# Side-chain swaps in a nanobody against ribosomal protein L22

The target is 50S ribosomal protein L22 from Candidatus Legionella polyplacis: MEVKVKLKNAPISAQKCKLIVNVIRNKTLSDSINILRFLPKKGARILLKMLESLISNAENNHNIDIDSLKISVIYVNDGIKFKRIVPRAKGRSNKIYKKFCHIVIKASDGGKVN

The starting nanobody, numbered sequentially along its chain: EVQLLESGGGLVQPGGSLRLSCAASGRISSAIEVAWFRQAPGKERELVSEITYGGRIEYADSVKGRFTISRDNSKNTLYLQMNSLKPEDTAVYYCNALIQEGEELEFYWGQGTLVTVSS

Folding the sequences together gives this model.
């Protein structure tokens, strides 16, 4: 049995997010939550929100034992990147760099069914 | 589809106050968090304050005691009361909502309102 969550436009670079993703890859949901809860990183907080949503969806299905779920797929894609240079000066320059990413998490109970 | 529109920015002297508003259009009812972020030139966007699902409120350390986040559900509007403003509060302020639909979560961002604090 497999459950999925996808997050769009997360306000973190894919590079920073991947560092944290590597820590929880192939761990159980319970272990992942414990790890993320004690990481003082912005990306950890974002991933916790995703895991909470994933758990809520699994419970609504009623057929899924949350304790049996393990992260089977997790990846991060680059989102839209804005590199804006304010045109020719009016006596000031505003450079705004917006980096977003998209994150996908799938968890399964290890069933090969079947 | 959610559209967020900030207002209330402007020029103010140090020690002054401003109240920012964020009007939401569309279906904000599925937002699991609402927040204010800010971005000064040359800096990364940072969280100022948020209201999480269940009503828990958090503030960045740099604004605690000076800023107050609130929402008026009847008007579908988020507010940020900013008191005792300092030059370091100068930034574009952004309204943000985190919305869940089924298996998807999405951050929605407003266009921003400029706050300038200068003597």
């Amino acid at each position: 049995m497999e459950v999925k969550v996808k997050l769009k436009n997360a306000p973190i670079s894919a590079q920073k997010c991947k560092l944290i993703v590597n820590v929880i890859r192939n761990k159980t949901l319970s272990d992942s939550i414990n790890i993320l809860r004690f990481l003082p990183k912005k990306g950890a907080r974002i991933l916790l929100k995703m895991l909470e949503s994933l758990i809520s969806n699994a419970e609504n299905n009623h057929n899924i034992d949350i304790d049996s779920l393990k992260i089977s797929v997790i990846y991060v894609n680059d989102g839209i990147k804005f590199k804006r240079i304010v045109p020719r000066a009016k006596g000031r320059s505003n450079k705004i760099y917006k980096k977003f990413c998209h994150i996908v998490i799938k968890a399964s109970d290890g069933g090969k069914v079947n | 589809e959610v559209q967020l529109l900030e207002s209330g920015g402007g020029l103010v002297q140090p020690g002054g106050s401003l109240r920012l508003s964020c009007a939401a259009s569309g279906r904000i009812s599925s937002a699991i968090e609402v927040a204010w972020f800010r971005q000064a030139p040359g800096k990364e966007r940072e969280l100022v304050s948020e209201i999480t699902y269940g009503g828990r409120i958090e503030y960045a350390d740099s604004v605690k005691g000076r800023f107050t986040i609130s929402r008026d559900n009847s008007k579908n509007t988020l507010y940020l009361q900013m008191n005792s403003l300092k030059p370091e509060d100068t930034a574009v302020y952004y309204c943000n909502a985190l919305i869940q639909e089924g298996e998807e979560l999405e951050f929605y961002w407003g266009q921003g309102t400029l706050v300038t604090v200068s003597s």

Nothing here has been measured at the bench; the structures and all effects on binding are a model's predictions.

## 1. E33Q/E106Q

Two binder glutamates become amides. E33 in CDR1 lies against target K49 and forms a salt bridge with it, while E106 in CDR3 rests on target K8 and hydrogen-bonds to N9. The variant ranks about level with the starting design, which remains the parent. Q33 holds K49 through a hydrogen bond, and Q106 keeps the K8 contact without the bond to N9. Neither negative charge appears essential.

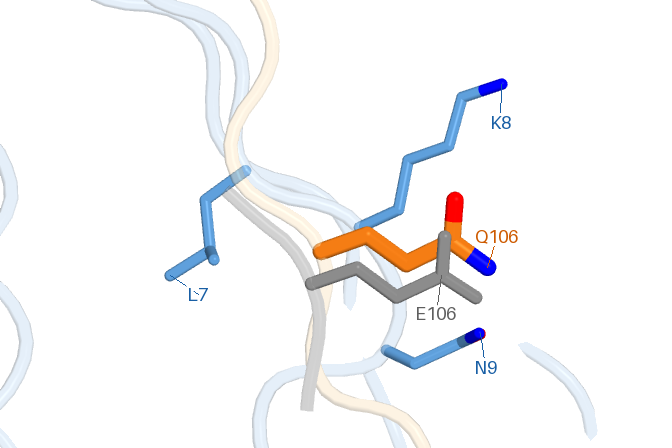
E106Q beside target L7, K8 and N9, with the old side chain gray, the new one orange and target residues blue. Throughout, dashed lines are the polar contacts of just the one model drawn; the text counts only contacts that most of the models share.

## 2. F107G

In CDR3, F107 sits against target L7, N9, A10 and P11, and its backbone hydrogen-bonds to that of K8. With glycine here the design ranks far lower, and the model cannot place the binder reliably. Removing the ring probably uncovers the nonpolar surface of L7 and P11, while glycine's flexibility may loosen the backbone pairing.

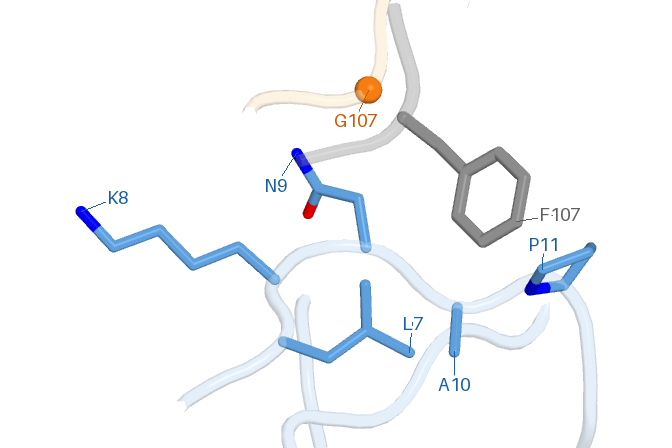
F107G laid onto the parent's pose, with target L7 through P11.

## 3. E50Y/L105E

E50 in CDR2 makes a salt bridge to target R45. L105 in CDR3 fits between V5 and L7 of a target strand and M50 and S53 of a helix, with backbone hydrogen bonds to K6 and K8. The double swap ranks far below the parent and yields no dependable complex. Breaking an ion pair and putting a carboxylate among largely nonpolar groups could each be costly, and this variant cannot separate them.

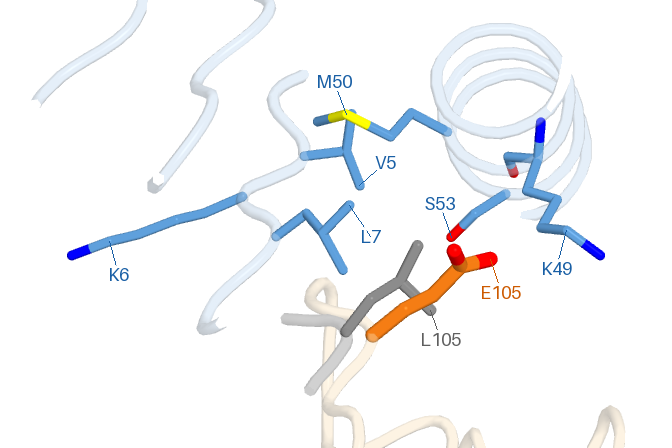
L105E superimposed on the parent's pose, among target V5, L7, M50 and S53.

## 4. E104Y

The binder's E104, in CDR3, forms a salt bridge with target K8. Tyrosine leaves the ranking essentially unchanged, so the parent stays. The ring lies against target K6, and neighbouring binder E103 picks up a salt bridge to target K4. These contacts along the lysine-rich strand may make up for the lost ion pair.

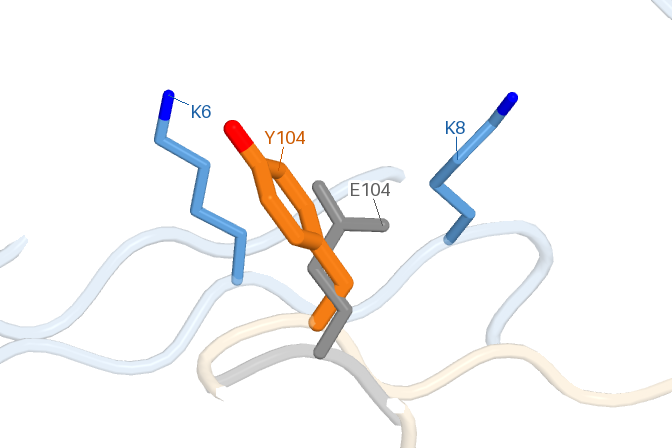
E104Y with target K6 and K8.

## 5. G102H

G102 in CDR3 only grazes target N57. The histidine variant ranks alongside the parent and is not carried forward. H102 finds no consistent partner on the target, which suggests that there is room for a side chain here but little for it to do.

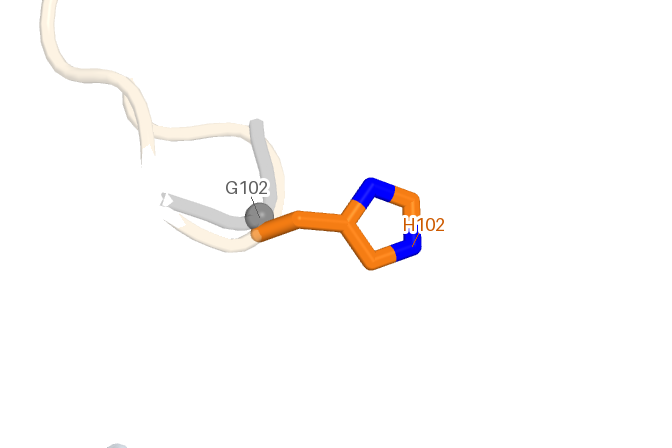
G102H, with no target residue near enough to be drawn.

## 6. E106D

This swap takes one methylene out of binder E106, which leans on target K8 and hydrogen-bonds to N9. The result ranks far lower, with no well-defined binding mode. Since glutamine was tolerated in variant 1, reach seems to matter more than charge. Aspartate also tends to disfavor extended backbone, which could disturb the strand pairing on either side.

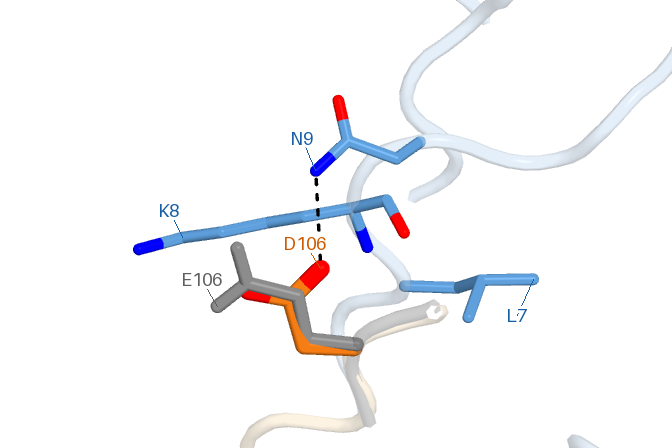
E106D next to target L7, K8 and N9.

## 7. E33W

Tryptophan replaces binder E33, the salt-bridge partner of target K49. This design ranks far beneath the parent, and its position on the target is unresolved. Loss of charge is an unlikely explanation, given the earlier glutamine. More plausibly, the indole is too bulky for the space beside K49.

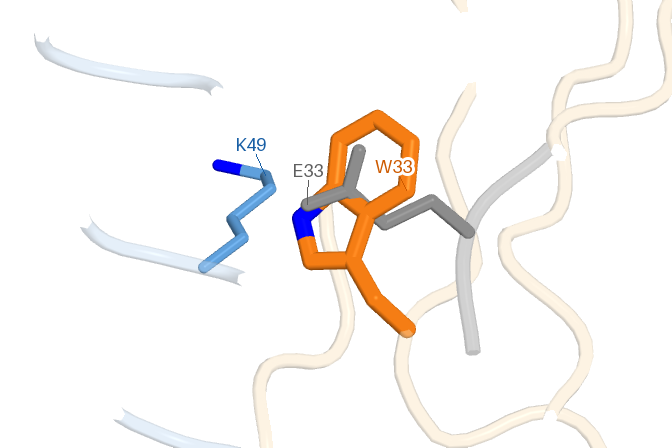
E33W and target K49.

## 8. Q100L/E103W

Both swaps fall in CDR3. Q100 hydrogen-bonds to target S53, and E103 lies along target K4 while pairing its backbone with K6. Together they rank lower than the parent. No trustworthy arrangement emerges, so the new contacts are unknown. Leucine cannot make the side-chain hydrogen bond, and tryptophan may sit poorly beside the strand; either or both could be responsible.

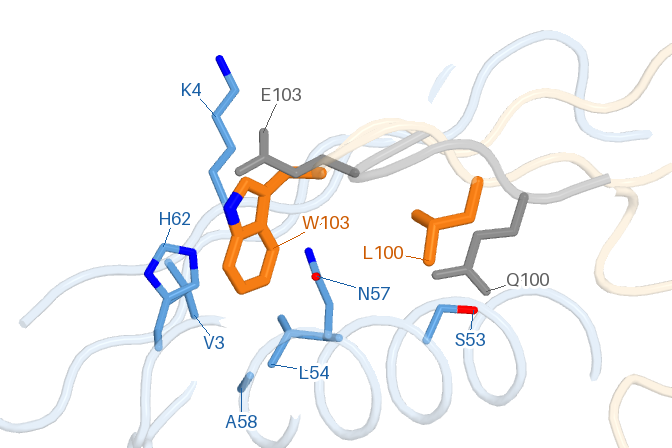
Q100L/E103W with nearby target residues, including K4, S53 and N57.

## 9. L105Y

Binder L105, tucked among target V5, L7, M50 and S53, becomes tyrosine. The variant ranks far lower, and the prediction fails to settle on a complex. A recess between strand and helix that accommodates leucine may be too tight for a long, rigid ring with a polar tip.

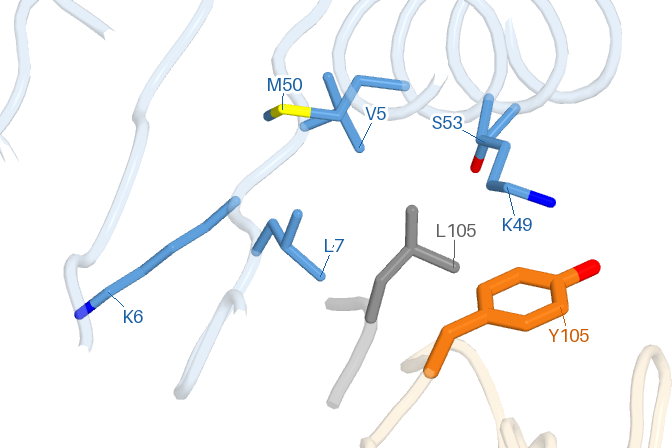
L105Y laid onto the parent's pose, with target V5, L7, M50 and S53.

## 10. E103G

Glycine takes the place of binder E103, whose side chain touches target K4 and whose backbone bonds to K6. It ranks below the parent, without a reliable placement. Glycine can in principle make the same backbone bond, so the cost probably comes from the missing K4 contact, a floppier CDR3, or both.

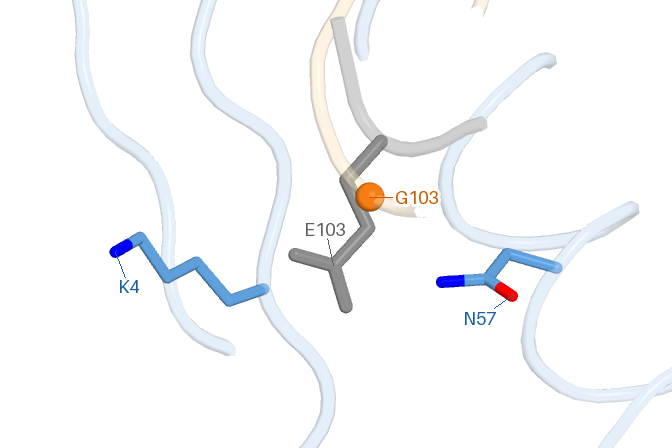
E103G with target K4 and N57.

## 11. L105E

Here glutamate replaces binder L105 as a single swap, facing the leucine's partners, target V5, L7, M50 and S53. The design ranks far lower and has no convincing docked structure. L105E is therefore enough to produce a drop like that of variant 3, probably because a charge is expensive to bury in this recess. The effect of E50Y alone remains unknown.

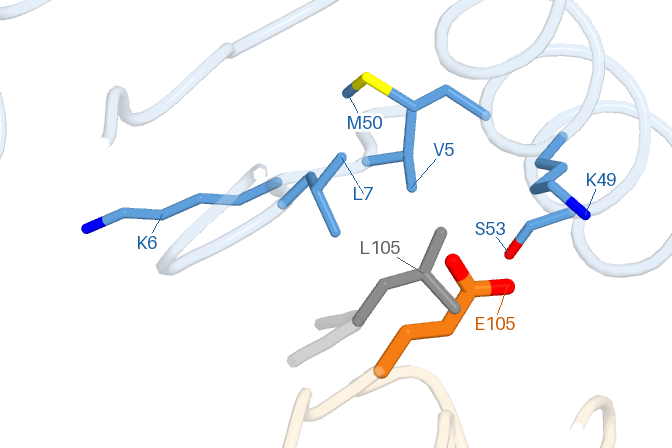
L105E overlaid on the parent's pose, near target V5, L7, M50 and S53.

## 12. L105F/F107L

Two hydrophobic CDR3 residues trade places: L105, between the target's strand and helix, and F107, over target L7 and P11. The exchange ranks far below the parent, leaving the binding geometry uncertain. Composition is unchanged, so hydrophobicity alone seems insufficient. At least one of these sites probably needs a particular shape, though the pair does not reveal which.

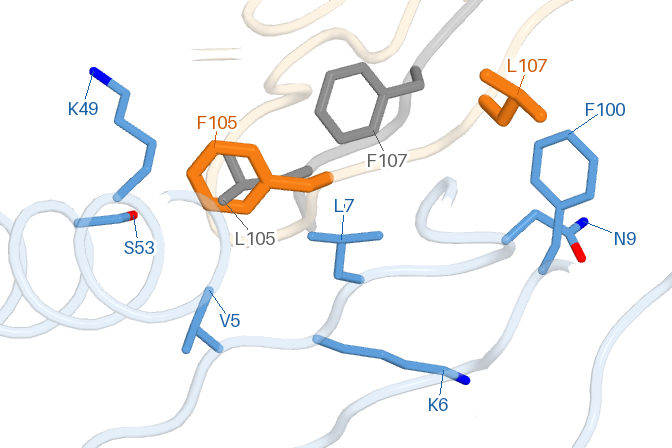
L105F/F107L with target residues including V5, L7, N9 and S53.

## 13. E104W

Binder E104 gives up its salt bridge to target K8 for an indole. Tryptophan ranks lower than the parent, and the model offers no firm view of the complex. Tyrosine removed the same charge without penalty, so the larger ring system is the likelier problem.

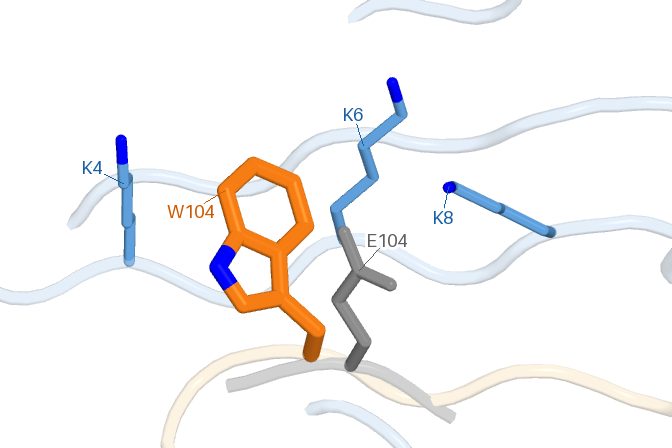
E104W beside target K4, K6 and K8.

## 14. E33S/Q100R

Both binder positions face the target helix, where E33 pairs with K49 and Q100 hydrogen-bonds to S53. This variant ranks higher and becomes the parent, carrying both swaps forward.

S33 only brushes K49, while R100 hydrogen-bonds to target S56 and N57, about a helical turn beyond S53. Binder E103 loses its contact with target K4. Arginine's length and hydrogen-bond donors suit this polar stretch, and serine may relieve crowding near K49, but neither swap can be credited separately.

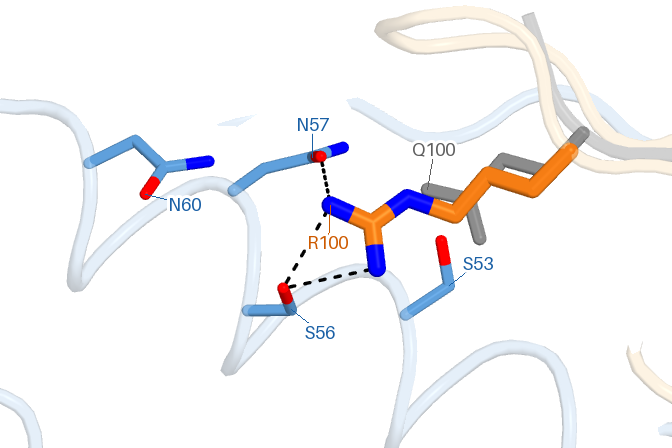
Q100R with target S53, S56, N57 and N60.

## 15. E104V

In the new parent, binder E104 still forms its salt bridge to target K8. With valine the design ranks higher, and the swap joins E33S/Q100R in the parent.

V104 rests against K8, binder E103 regains target K4, and framework P41 now meets target V86. A β-branched residue favors extended backbone, so valine may steady the pairing with the target strand while touching the lysine's aliphatic stem. That reading is compatible with tyrosine being neutral and the bulkier tryptophan unfavorable.

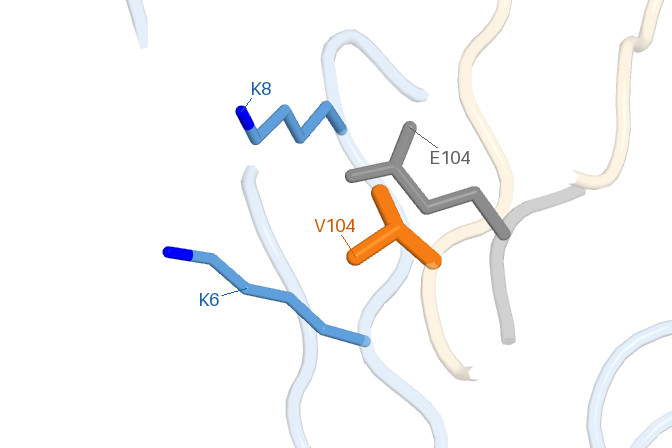
E104V alongside target K6 and K8.

## 16. R100F/E106V

Two polar CDR3 residues turn hydrophobic: R100, which hydrogen-bonds to target S56 and N57, and E106, which contacts target K8 and N9. The pair ranks far lower, and the parent is kept.

Binder F100 scarcely reaches N57, and V106 stays on K8 but lacks the bond to N9. Elsewhere, binder V104 gains target K6, the F107 backbone bonds to N9, and E103 leaves target K4. The lost side-chain hydrogen bonds may explain the drop, as may shorter reach at 106, but the two swaps are confounded.

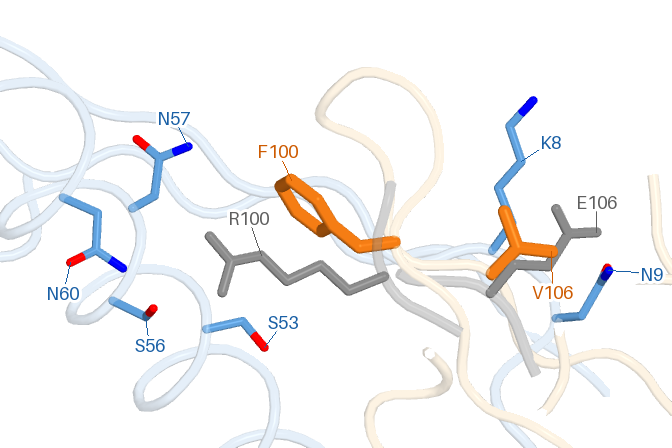
R100F/E106V with target K8, N9, S56 and N57.

## 17. F107V

Valine replaces the binder's F107 ring, which spans target L7, N9, A10 and P11. Compared with the parent it ranks far lower, and no credible pose is found. As with glycine, the likely trouble is coverage: valine is nonpolar, but seems too small to stretch from L7 to P11.

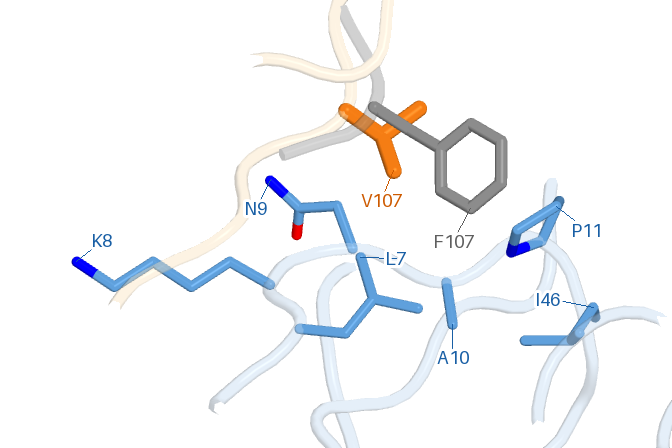
F107V with target L7 through P11 and I46.

## 18. E106R

This swap reverses the charge of binder E106, which lies on target K8 and hydrogen-bonds to N9. The ranking hardly moves, and the parent keeps its glutamate.

R106 still lies along K8, and the binder's F107 backbone now bonds to N9. Binder V104 shifts from K8 to target K6, while framework R45 moves away from the like-charged target K98 and touches target P11. Glutamate, glutamine and arginine all serve at 106 where aspartate does not, which again points to length over charge.

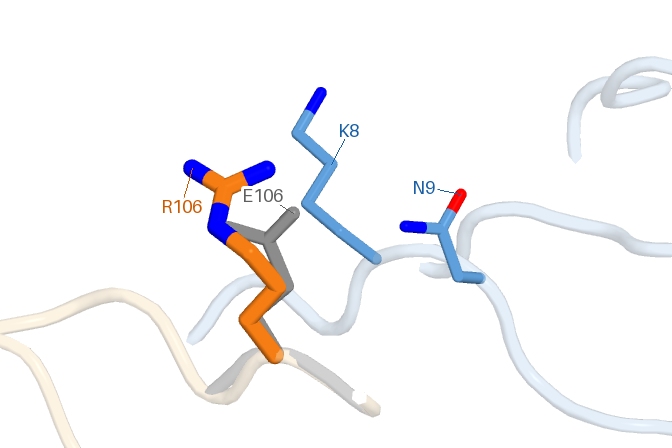
E106R beside target K8 and N9.

## 19. L98W

L98, near the start of CDR3, touches target K49. Tryptophan ranks higher than the parent and is kept.

W98 retains K49 and adds target L7 and I46, bridging strand and helix. The binder also shifts: in CDR1, I32 settles against target E52 and S53, and S33 against K49. Framework Q39 loses target I96 and Y97, and framework P41 leaves V86. The broad indole probably fills nonpolar space that leucine left open, and this, with the closer CDR1, seems to outweigh the lost framework contacts.

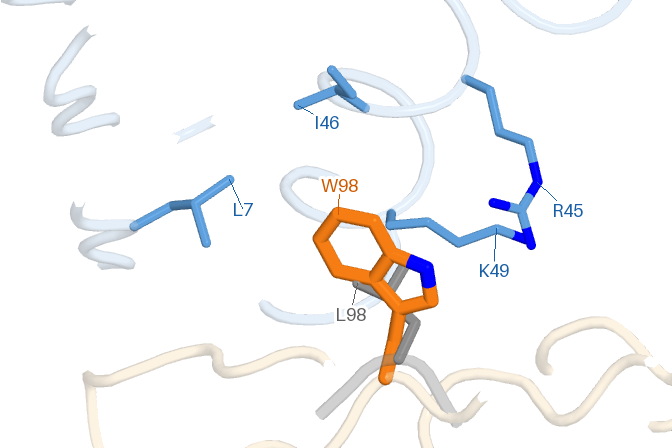
L98W with target L7, R45, I46 and K49, the leucine-bearing binder laid onto the variant's pose.

## The resulting design

The best design overall carries E33S/L98W/Q100R/E104V and ranks far higher than the start, with a confidently predicted interface.

Its sequence: EVQLLESGGGLVQPGGSLRLSCAASGRISSAISVAWFRQAPGKERELVSEITYGGRIEYADSVKGRFTISRDNSKNTLYLQMNSLKPEDTAVYYCNAWIREGEVLEFYWGQGTLVTVSS

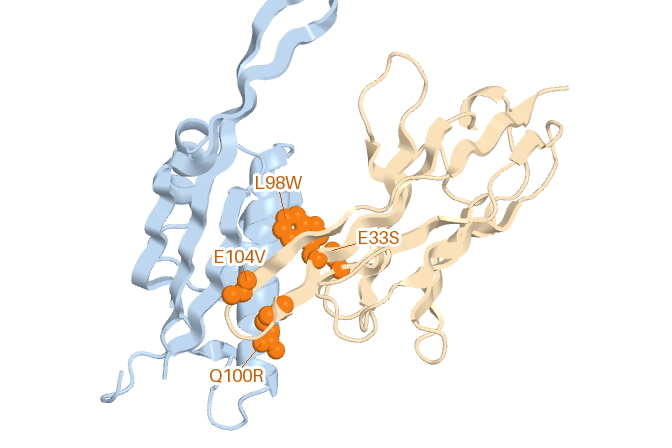
The whole final complex, with the target pale blue, the binder pale orange and side chains that differ from the start as orange spheres.

## What this target wants from a binder

The predictions favor a CDR3 that pairs its backbone with the target strand at K6, through binder residues 103 and 105, and presents well-fitted hydrophobic side chains. That means tryptophan at 98 against target L7, I46 and K49, leucine at 105 against V5, K49, M50 and S53, and phenylalanine at 107 over L7 and P11.

Along the target helix, the favored partners are mostly polar. Binder R100 reaches S53, S56 and N57, in combination with a small serine at 33 beside K49. In the final model, binder E50 forms salt bridges with target R45 and K49, and binder Y53 lies across E52, I55, S56 and E59, although no variant isolates either contribution. Beside the strand, the predictions prefer valine at binder 104 and a long polar side chain at 106. Neither is among the final model's main contacts, so their role may be partly conformational.

The swaps predicted to weaken binding are glutamate or tyrosine at 105, glycine or valine at 107, glycine at 103, aspartate at 106, and tryptophan at 33 or 104. Hydrophobic residues at 100 also deserve caution, though they appear only in double swaps. Despite the target's many lysines, negative charge at binder 33, 104 and 106 looks dispensable, and the predictions there favor a side chain of suitable size and shape.